The starting design was a 118-residue nanobody modelled against dephospho-CoA kinase domain containing protein, isoform CRA_c, from Amniota. All structures and binding outcomes here were computed, and none were measured.

Target: MFLVGLTGGIASGKSSVIQVFQQLGCAVIDVDVIARHIVQPGCPAHRRIVEAFGTEVLLENGDINRKVLGDLIFNQPDRRQLLNSITHPEIRKEMMKETFKYFLRAGNVPTRLLVSTSF

Starting design: QVQLVESGGGLVQAGGSLRLSCAASGSISSIDNMGWYRQAPGKERELVAAIQLELGRTYYADSVKGRFTISRDNAKNTVYLQMNSLKPEDTAVYYCAAEGFLFISSYWGQGTQVTVSS

Modelled complex:
């Protein structure tokens, strides 16, 4: 099993590369799915977001209001950097767990290319 | 996963107009904003225009303000860049871009060439 991380600047063509890997049957870790999971109430990132941005960024049910939080960081580099400092460590932890699950499944199964979406 | 498909590029005379389209498909509920970047040969790529999909807030680079308009069609999950009063310095490859949940992921189209002849 190979782990391939895709990284690059804006306009690098990463989405096209990921589509080719998917067409070749590679597994892909979807960072947006992970991101939704790690910001749920009860997770460390949720508490830290509330500490940094206030309860104004929550829906009535306690979930992150992505529209309100997205508006606060839209074209706001400092606020975007702050949010990333909270979310990226938790995303990396979850990606490592997902990678480990594939590593455990690689016993007698043919080696597969594991591709992560970049963030 | 999100796929972006651009269309509408081409060759146009200075003073003319073009309309670029970017259709999004796949996990489109995950997209929080979309925009257009451009890169001319030998220059850094630059953000041209962006739109926050839910609230409709827009952004324009100073070099295109008043000439370009970004808009969206919610029913088609498509973002448009209307480019009016085109100048030779607008010549570039234009890229559609989208950012996912809380701007964590980014997705890019293949790019479309816009050439403005004098």
């Amino acid at each position: 099993m190979f782990l391939v991380g895709l990284t690059g600047g804006i306009a690098s063509g990463k989405s096209s590369v990921i589509q080719v890997f998917q067409q070749l049957g590679c597994a892909v870790i979807d960072v947006d799915v992970i991101a939704r999971h790690i910001v749920q109430p009860g997770c460390p990132a949720h508490r830290r977001i509330v500490e940094a941005f206030g309860t104004e960024v929550l829906l009535e049910n306690g979930d992150i209001n992505r529209k309100v939080l997205g508006d606060l960081i839209f074209n706001q580099p400092d606020r975007r950097q702050l949010l990333n400092s909270i979310t990226h460590p938790e995303i990396r932890k979850e990606m490592m767990k997902e990678t480990f699950k594939y590593f455990l499944r690689a016993g007698n199964v043919p080696t597969r290319l594991l591709v992560s979406t970049s963030f | 996963q999100v796929q972006l498909v651009e269309s509408g590029g081409g060759l146009v005379q200075a003073g003319g107009s073009l309309r670029l389209s970017c259709a999004a498909s796949g996990s489109i509920s995950s997209i929080d904003n979309m925009g257009w970047y451009r890169q001319a040969p030998g220059k850094e790529r630059e953000l041209v225009a962006a739109i926050q999909l839910e609230l409709g807030r827009t952004y324009y680079a100073d070099s295109v303000k008043g000439r370009f308009t970004i808009s969206r069609d919610n029913a088609k999950n498509t973002v448009y860049l209307q480019m009016n009063s085109l100048k030779p310095e607008d010549t570039a490859v234009y890229y559609c871009a989208a950012e996912g949940f809380l701007f964590i992921s980014s997705y890019w189209g293949q790019g479309t060439q816009v050439t403005v002849s004098s």

Numbering runs sequentially along each chain, not by an antibody scheme.

The binder's CDR3 laid a hydrophobic stretch across a largely helical surface. F101 rested against target A35, R36, V39 and R66, and L102 against target R66 and L69. F103 met target G70, I73, F74 and R80, while I104 reached target T87, I91 and F119. CDR2 gathered around target F74. Salt bridges joined binder D32, R57 and E99 to target R66, D71 and R80, respectively. The target has its own D32, which accepted hydrogen bonds from binder S105 and Y107.

## Variant 1

The N33→A + Q52→H + S105→T variant was predicted to bind more weakly than the starting design. Binder Q52 had rested on target F74, N33 had grazed that ring, and S105 had hydrogen-bonded to target D32. No reliable pose emerged, so the contacts could not explain the decline. The starting design remained the current lead.

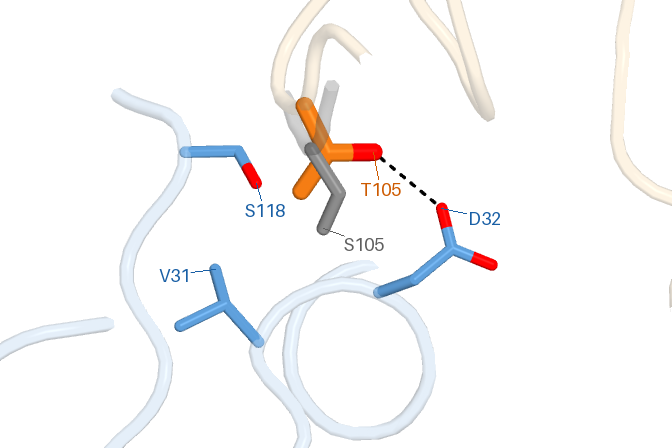
Binder S105→T near target V31, D32 and S118, with the old side chain gray, the new one orange and target residues blue. These views use one predicted model apiece and draw its polar contacts as dashes; the text follows the consensus of the predictions, so the two can differ.

## Variant 2

Introducing S30→T + L102→F + Y107→R brought a steep decline in predicted binding, with no dependable placement on the target. A phenyl ring may have fitted poorly where binder L102 met target R66 and L69, though the accompanying mutations could also have been responsible.

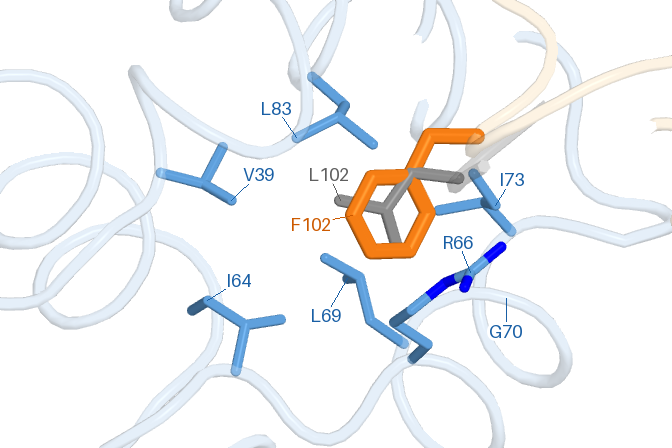
Binder L102→F among target R66, L69, I73 and L83.

## Variant 3

As modelled, S30→W + I51→L was a non-event for binding. Tryptophan lay against target R36 and R66, which serine had only brushed, and binder position 51 stayed marginal to target F74. Binder F103 lost target G70 and I104 lost target F119, perhaps offsetting the new packing. Neither mutation was kept.

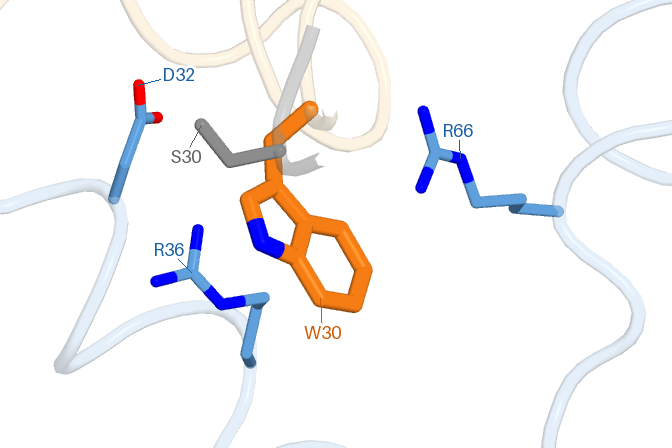
Binder S30→W beside target D32, R36 and R66.

## Variant 4

I31→G + I51→V + F103→W was flagged for a large predicted affinity loss. Binder I31 and I51 had hardly engaged the target, whereas F103 had nestled among target G70, I73, F74 and R80. The larger indole was a plausible cause, but there was no trustworthy pose to check.

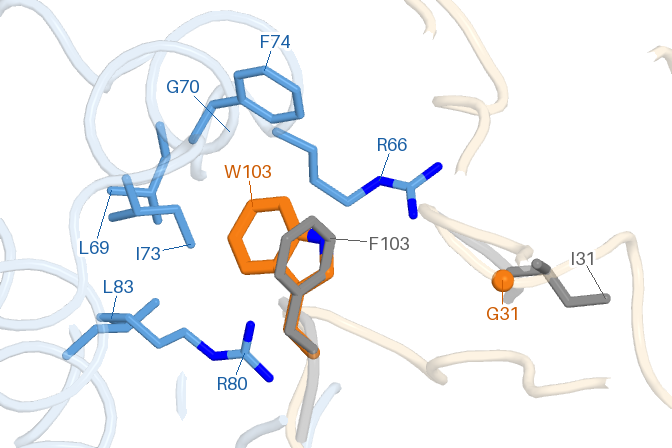
Binder F103→W and I31→G with target R66, G70, I73, F74 and R80.

## Variant 5

Grafting D32→N + F101→I + Y107→H onto the current lead greatly loosened its modelled grip and left its position uncertain. Asparagine removed the charge that had paired with target R66, and isoleucine removed the ring spanning target A35, R36, V39 and R66. Either could have undermined that patch.

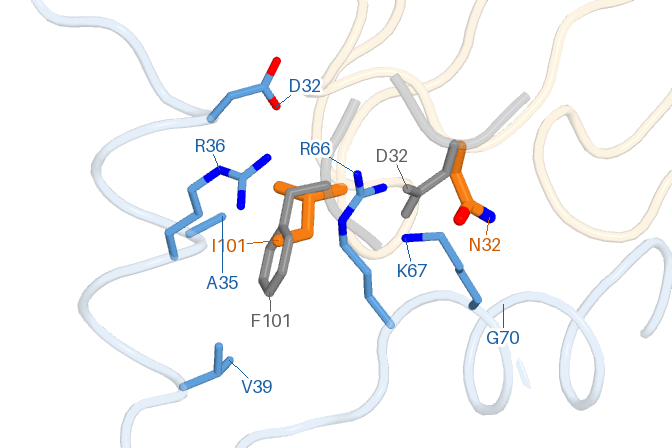
Binder F101→I and D32→N near target A35, R36, V39 and R66.

## Variant 6

The A50→V + S105→T + S106→K variant was expected to bind more strongly than the current lead. Binder V50 stayed on target F74. T105 preserved the hydrogen bond to target D32 and, with an extra methyl group, added packing against target D32 and S118. K106 reached target F119 as binder I104 lost its packing there, and binder R57 gained a hydrogen bond to the backbone of target D71. No mutation could be credited alone, and all three were carried forward.

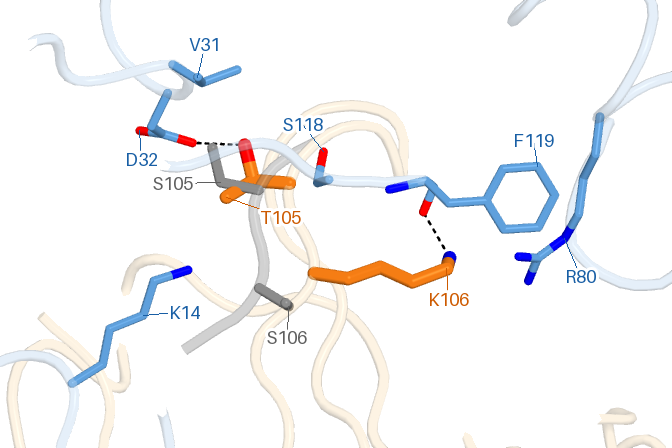
Binder S105→T and S106→K with target D32, S118 and F119.

## Variant 7

With N33→S + R57→K + E99→D came a decline in computed binding. Binder K57 kept the salt bridge to target D71 but lacked arginine's hydrogen bonds to that residue's backbone and to target N75. Binder D99, one methylene shorter than glutamate, lost the bridge to target R80, and S33 only skimmed target F74. Conserving charge apparently did not replace reach and hydrogen-bonding geometry.

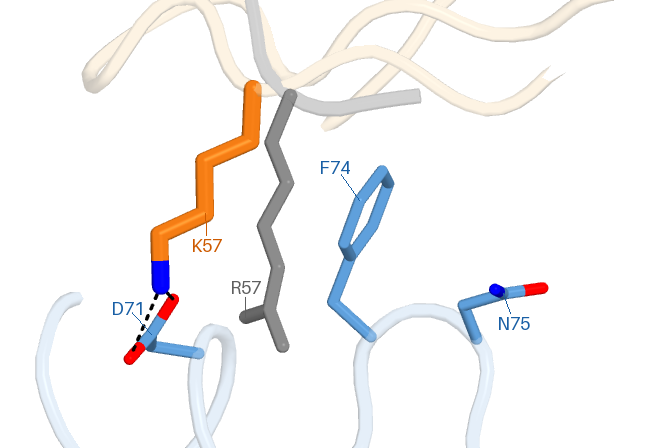
Binder R57→K beside target D71, F74 and N75.

## Variant 8

In the prediction, F101→L + I104→T + Y107→F was a heavy loss for binding, and no settled pose was found. Leucine offered less surface to the patch around target V39, while threonine put a smaller, polar group where isoleucine had met target T87 and I91. Reduced hydrophobic packing seemed a reasonable explanation.

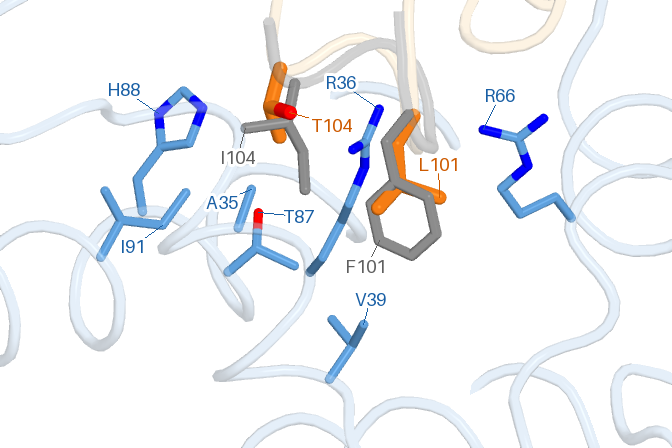
Binder I104→T and F101→L with target V39, R66, T87 and I91.

## Variant 9

F103→Y + Y107→F registered as a predicted affinity gain. Binder Y103 retained the ring's packing and added a hydrogen bond to the backbone of target G70, as a phenolic hydroxyl can. F107 merely grazed target S116 and S118. Elsewhere, binder Q3 met target K14 and S15, and the backbone of I104 bonded to target H88, while that of binder S30 released target R66. The hydroxyl was a likely contributor, though not isolated. Both mutations entered the current lead.

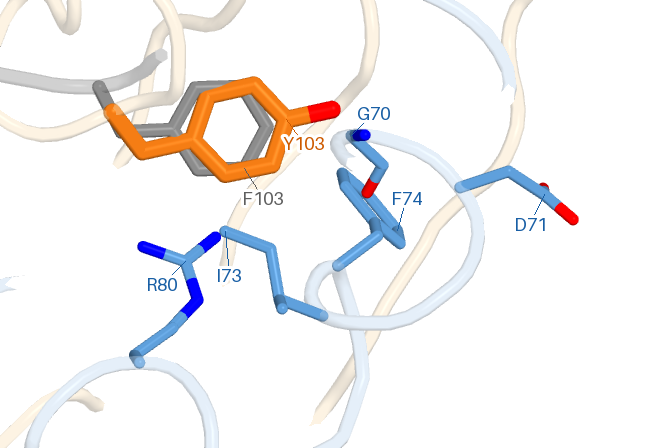
Binder F103→Y among target G70, I73, F74 and R80.

## Variant 10

Adding D32→E + G100→N + Y103→W sharply weakened the current lead's predicted hold. Binder E32 still paired with target R66, and N100 gained a hydrogen bond to target D32. However, W103 lost both the hydrogen bond and the packing at target G70, and the backbone of binder F101 let go of target D32. Binder Q3 and N33 also lost packing. These losses apparently outweighed the new bond.

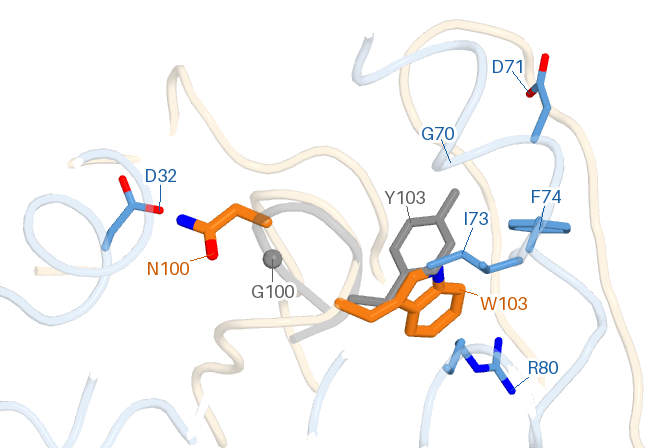
Binder Y103→W and G100→N with target D32, G70, F74 and R80.

## Variant 11

The G100→P + F101→L + F107→M variant was predicted to bind far more weakly and could not be placed reliably. Proline restricts the backbone where glycine leaves it free, so it may have distorted the loop just where binder F101 bonded to target D32. That residue's aromatic ring was also gone again.

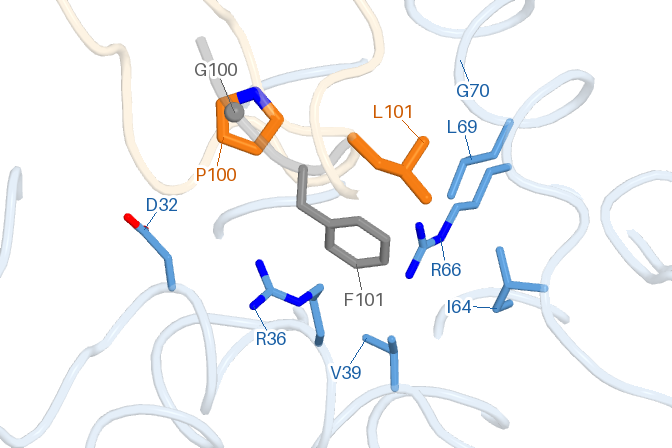
Binder F101→L and G100→P near target D32, R36, V39 and R66.

## Variant 12

Introducing D32→W + T58→S + I104→V produced a large drop in modelled binding and shifted the pose. Binder W32 lay against target R66 and G70 but could form no salt bridge. V104 met target A35, I91 and F119 instead of L83, T87 and H88, while binder S58 stayed peripheral. The lost charge pair and the changed seating of CDR3 were both plausible causes.

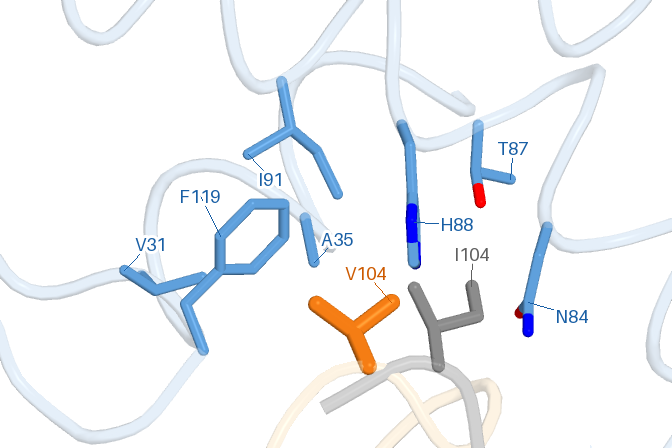
Binder I104→V with target A35, T87, H88, I91 and F119.

## Variant 13

As computed, I104→G + F107→L was a major loss for binding, with no credible pose. Glycine deleted the side chain that had leaned on target L83 and T87 and probably loosened the loop. Since binder F107 had made little contact, position 104 was the stronger suspect.

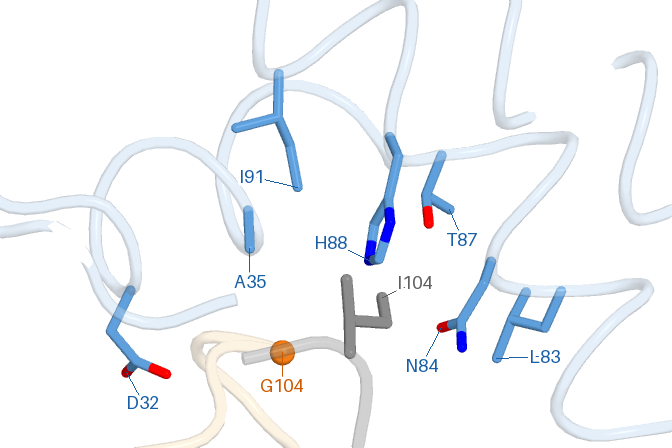
Binder I104→G, laid onto the earlier design's pose, near target L83, T87 and H88.

## Variant 14

G100→W + L102→V + Y103→H was flagged for a severe loss of predicted affinity, and its placement was unresolved. The mutations put bulk where there had been no side chain, shortened the residue facing target R66 and L69, and shrank the ring beside target G70. Their effects could not be separated.

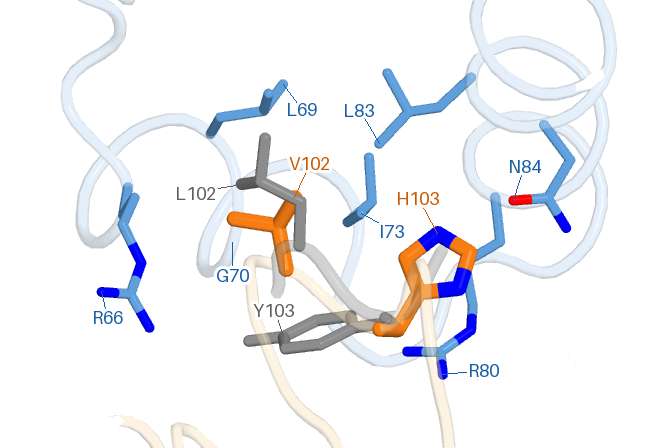
Binder L102→V and Y103→H with target R66, L69, G70 and I73.

## Variant 15

Grafting N33→A + Q52→H + F107→S onto the current lead improved its predicted grip, and all three were kept. Binder H52 maintained packing against target F74, A33 largely gave it up, and S107 only brushed target T117. Binder L102 gained target L83, while Q3 lost target S15. These contacts did not clearly explain the gain. N33→A and Q52→H had also been in the weaker variant 1, suggesting that their effect depended on the surrounding sequence.

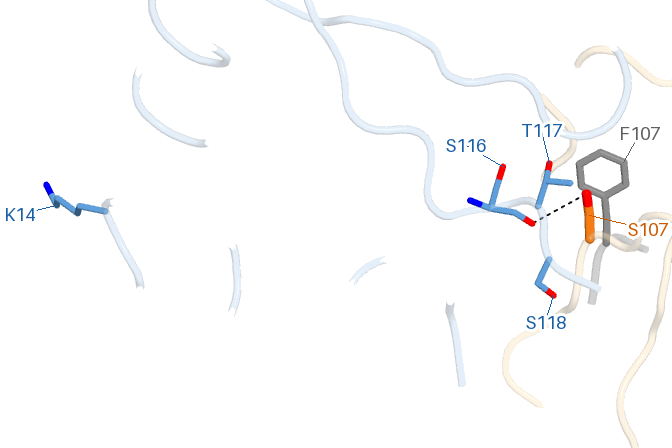
Binder F107→S near target K14, S116, T117 and S118.

## Variant 16

The H52→Y + F101→W + Y103→L variant was expected to bind much more weakly and gave no dependable pose. Leucine lacked both the ring that had met target I73 and F74 and a hydroxyl for target G70. The larger rings at binder positions 52 and 101 may also have crowded their sites.

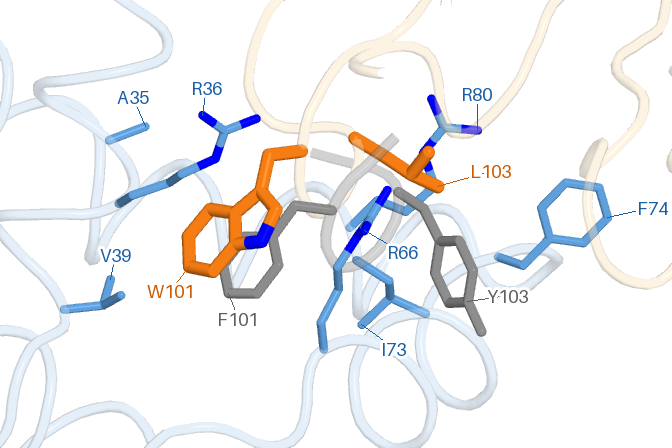
Binder F101→W and Y103→L with target V39, R66, I73 and F74.

## Variant 17

With V50→G + Y59→H + T105→I came a decline in predicted binding. Binder G50 lost target F74, and I105, having no hydroxyl, lost the hydrogen bond to target D32. Binder R57 and Y103 also lost their bonds to the target backbone. New hydrogen bonds, from H59 to the backbone of target F74 and from the backbone of I105 to target S118, apparently did not compensate.

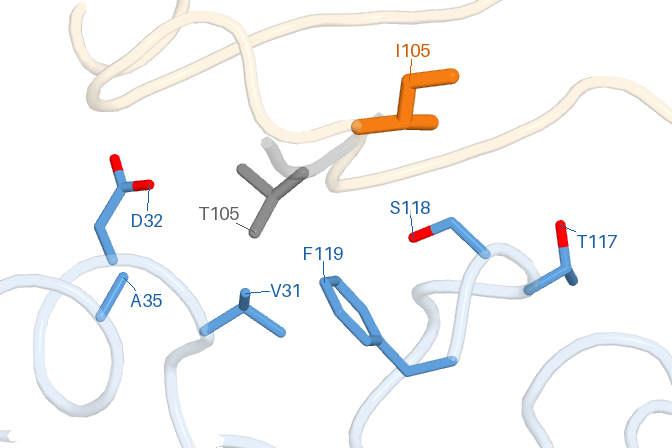
Binder T105→I beside target V31, D32 and S118.

## The resulting design

Variant 15 was the best overall, with a confidently modelled interface and far better predicted binding than the start. It carried N33→A + A50→V + Q52→H + F103→Y + S105→T + S106→K + Y107→S.

Final design: QVQLVESGGGLVQAGGSLRLSCAASGSISSIDAMGWYRQAPGKERELVAVIHLELGRTYYADSVKGRFTISRDNAKNTVYLQMNSLKPEDTAVYYCAAEGFLYITKSWGQGTQVTVSS

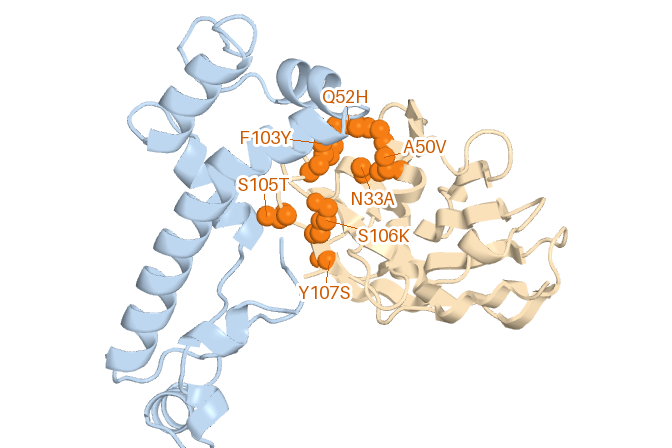
The final complex, with the target pale blue, the binder pale orange and side chains that differ from the start as orange spheres.

Because mutations always came in groups, preferences at single positions are inferences. The predictions favored a closely fitted, hydrophobic CDR3 following a flexible G100. Binder F101 supplied a phenyl ring for target A35, R36, V39 and R66, while L102 and I104 supplied aliphatic bulk around target L69, L83 and T87. Y103 combined ring packing with a hydrogen bond to target G70, and T105 offered a small hydroxyl-bearing side chain to target V31 and D32.

Around this core, the predictions favored binder V50 and H52 against target F74, along with complementary charges of suitable reach: binder D32 for target R66, R57 for target D71 and E99 for target R80. Binder position 107 needed no aromatic ring. The predictions argued against changing the size or shape of binder residues 100–102 and 104, putting tryptophan, histidine or leucine at 103, removing the hydroxyl at 105, and neutralizing or shortening the salt-bridging side chains.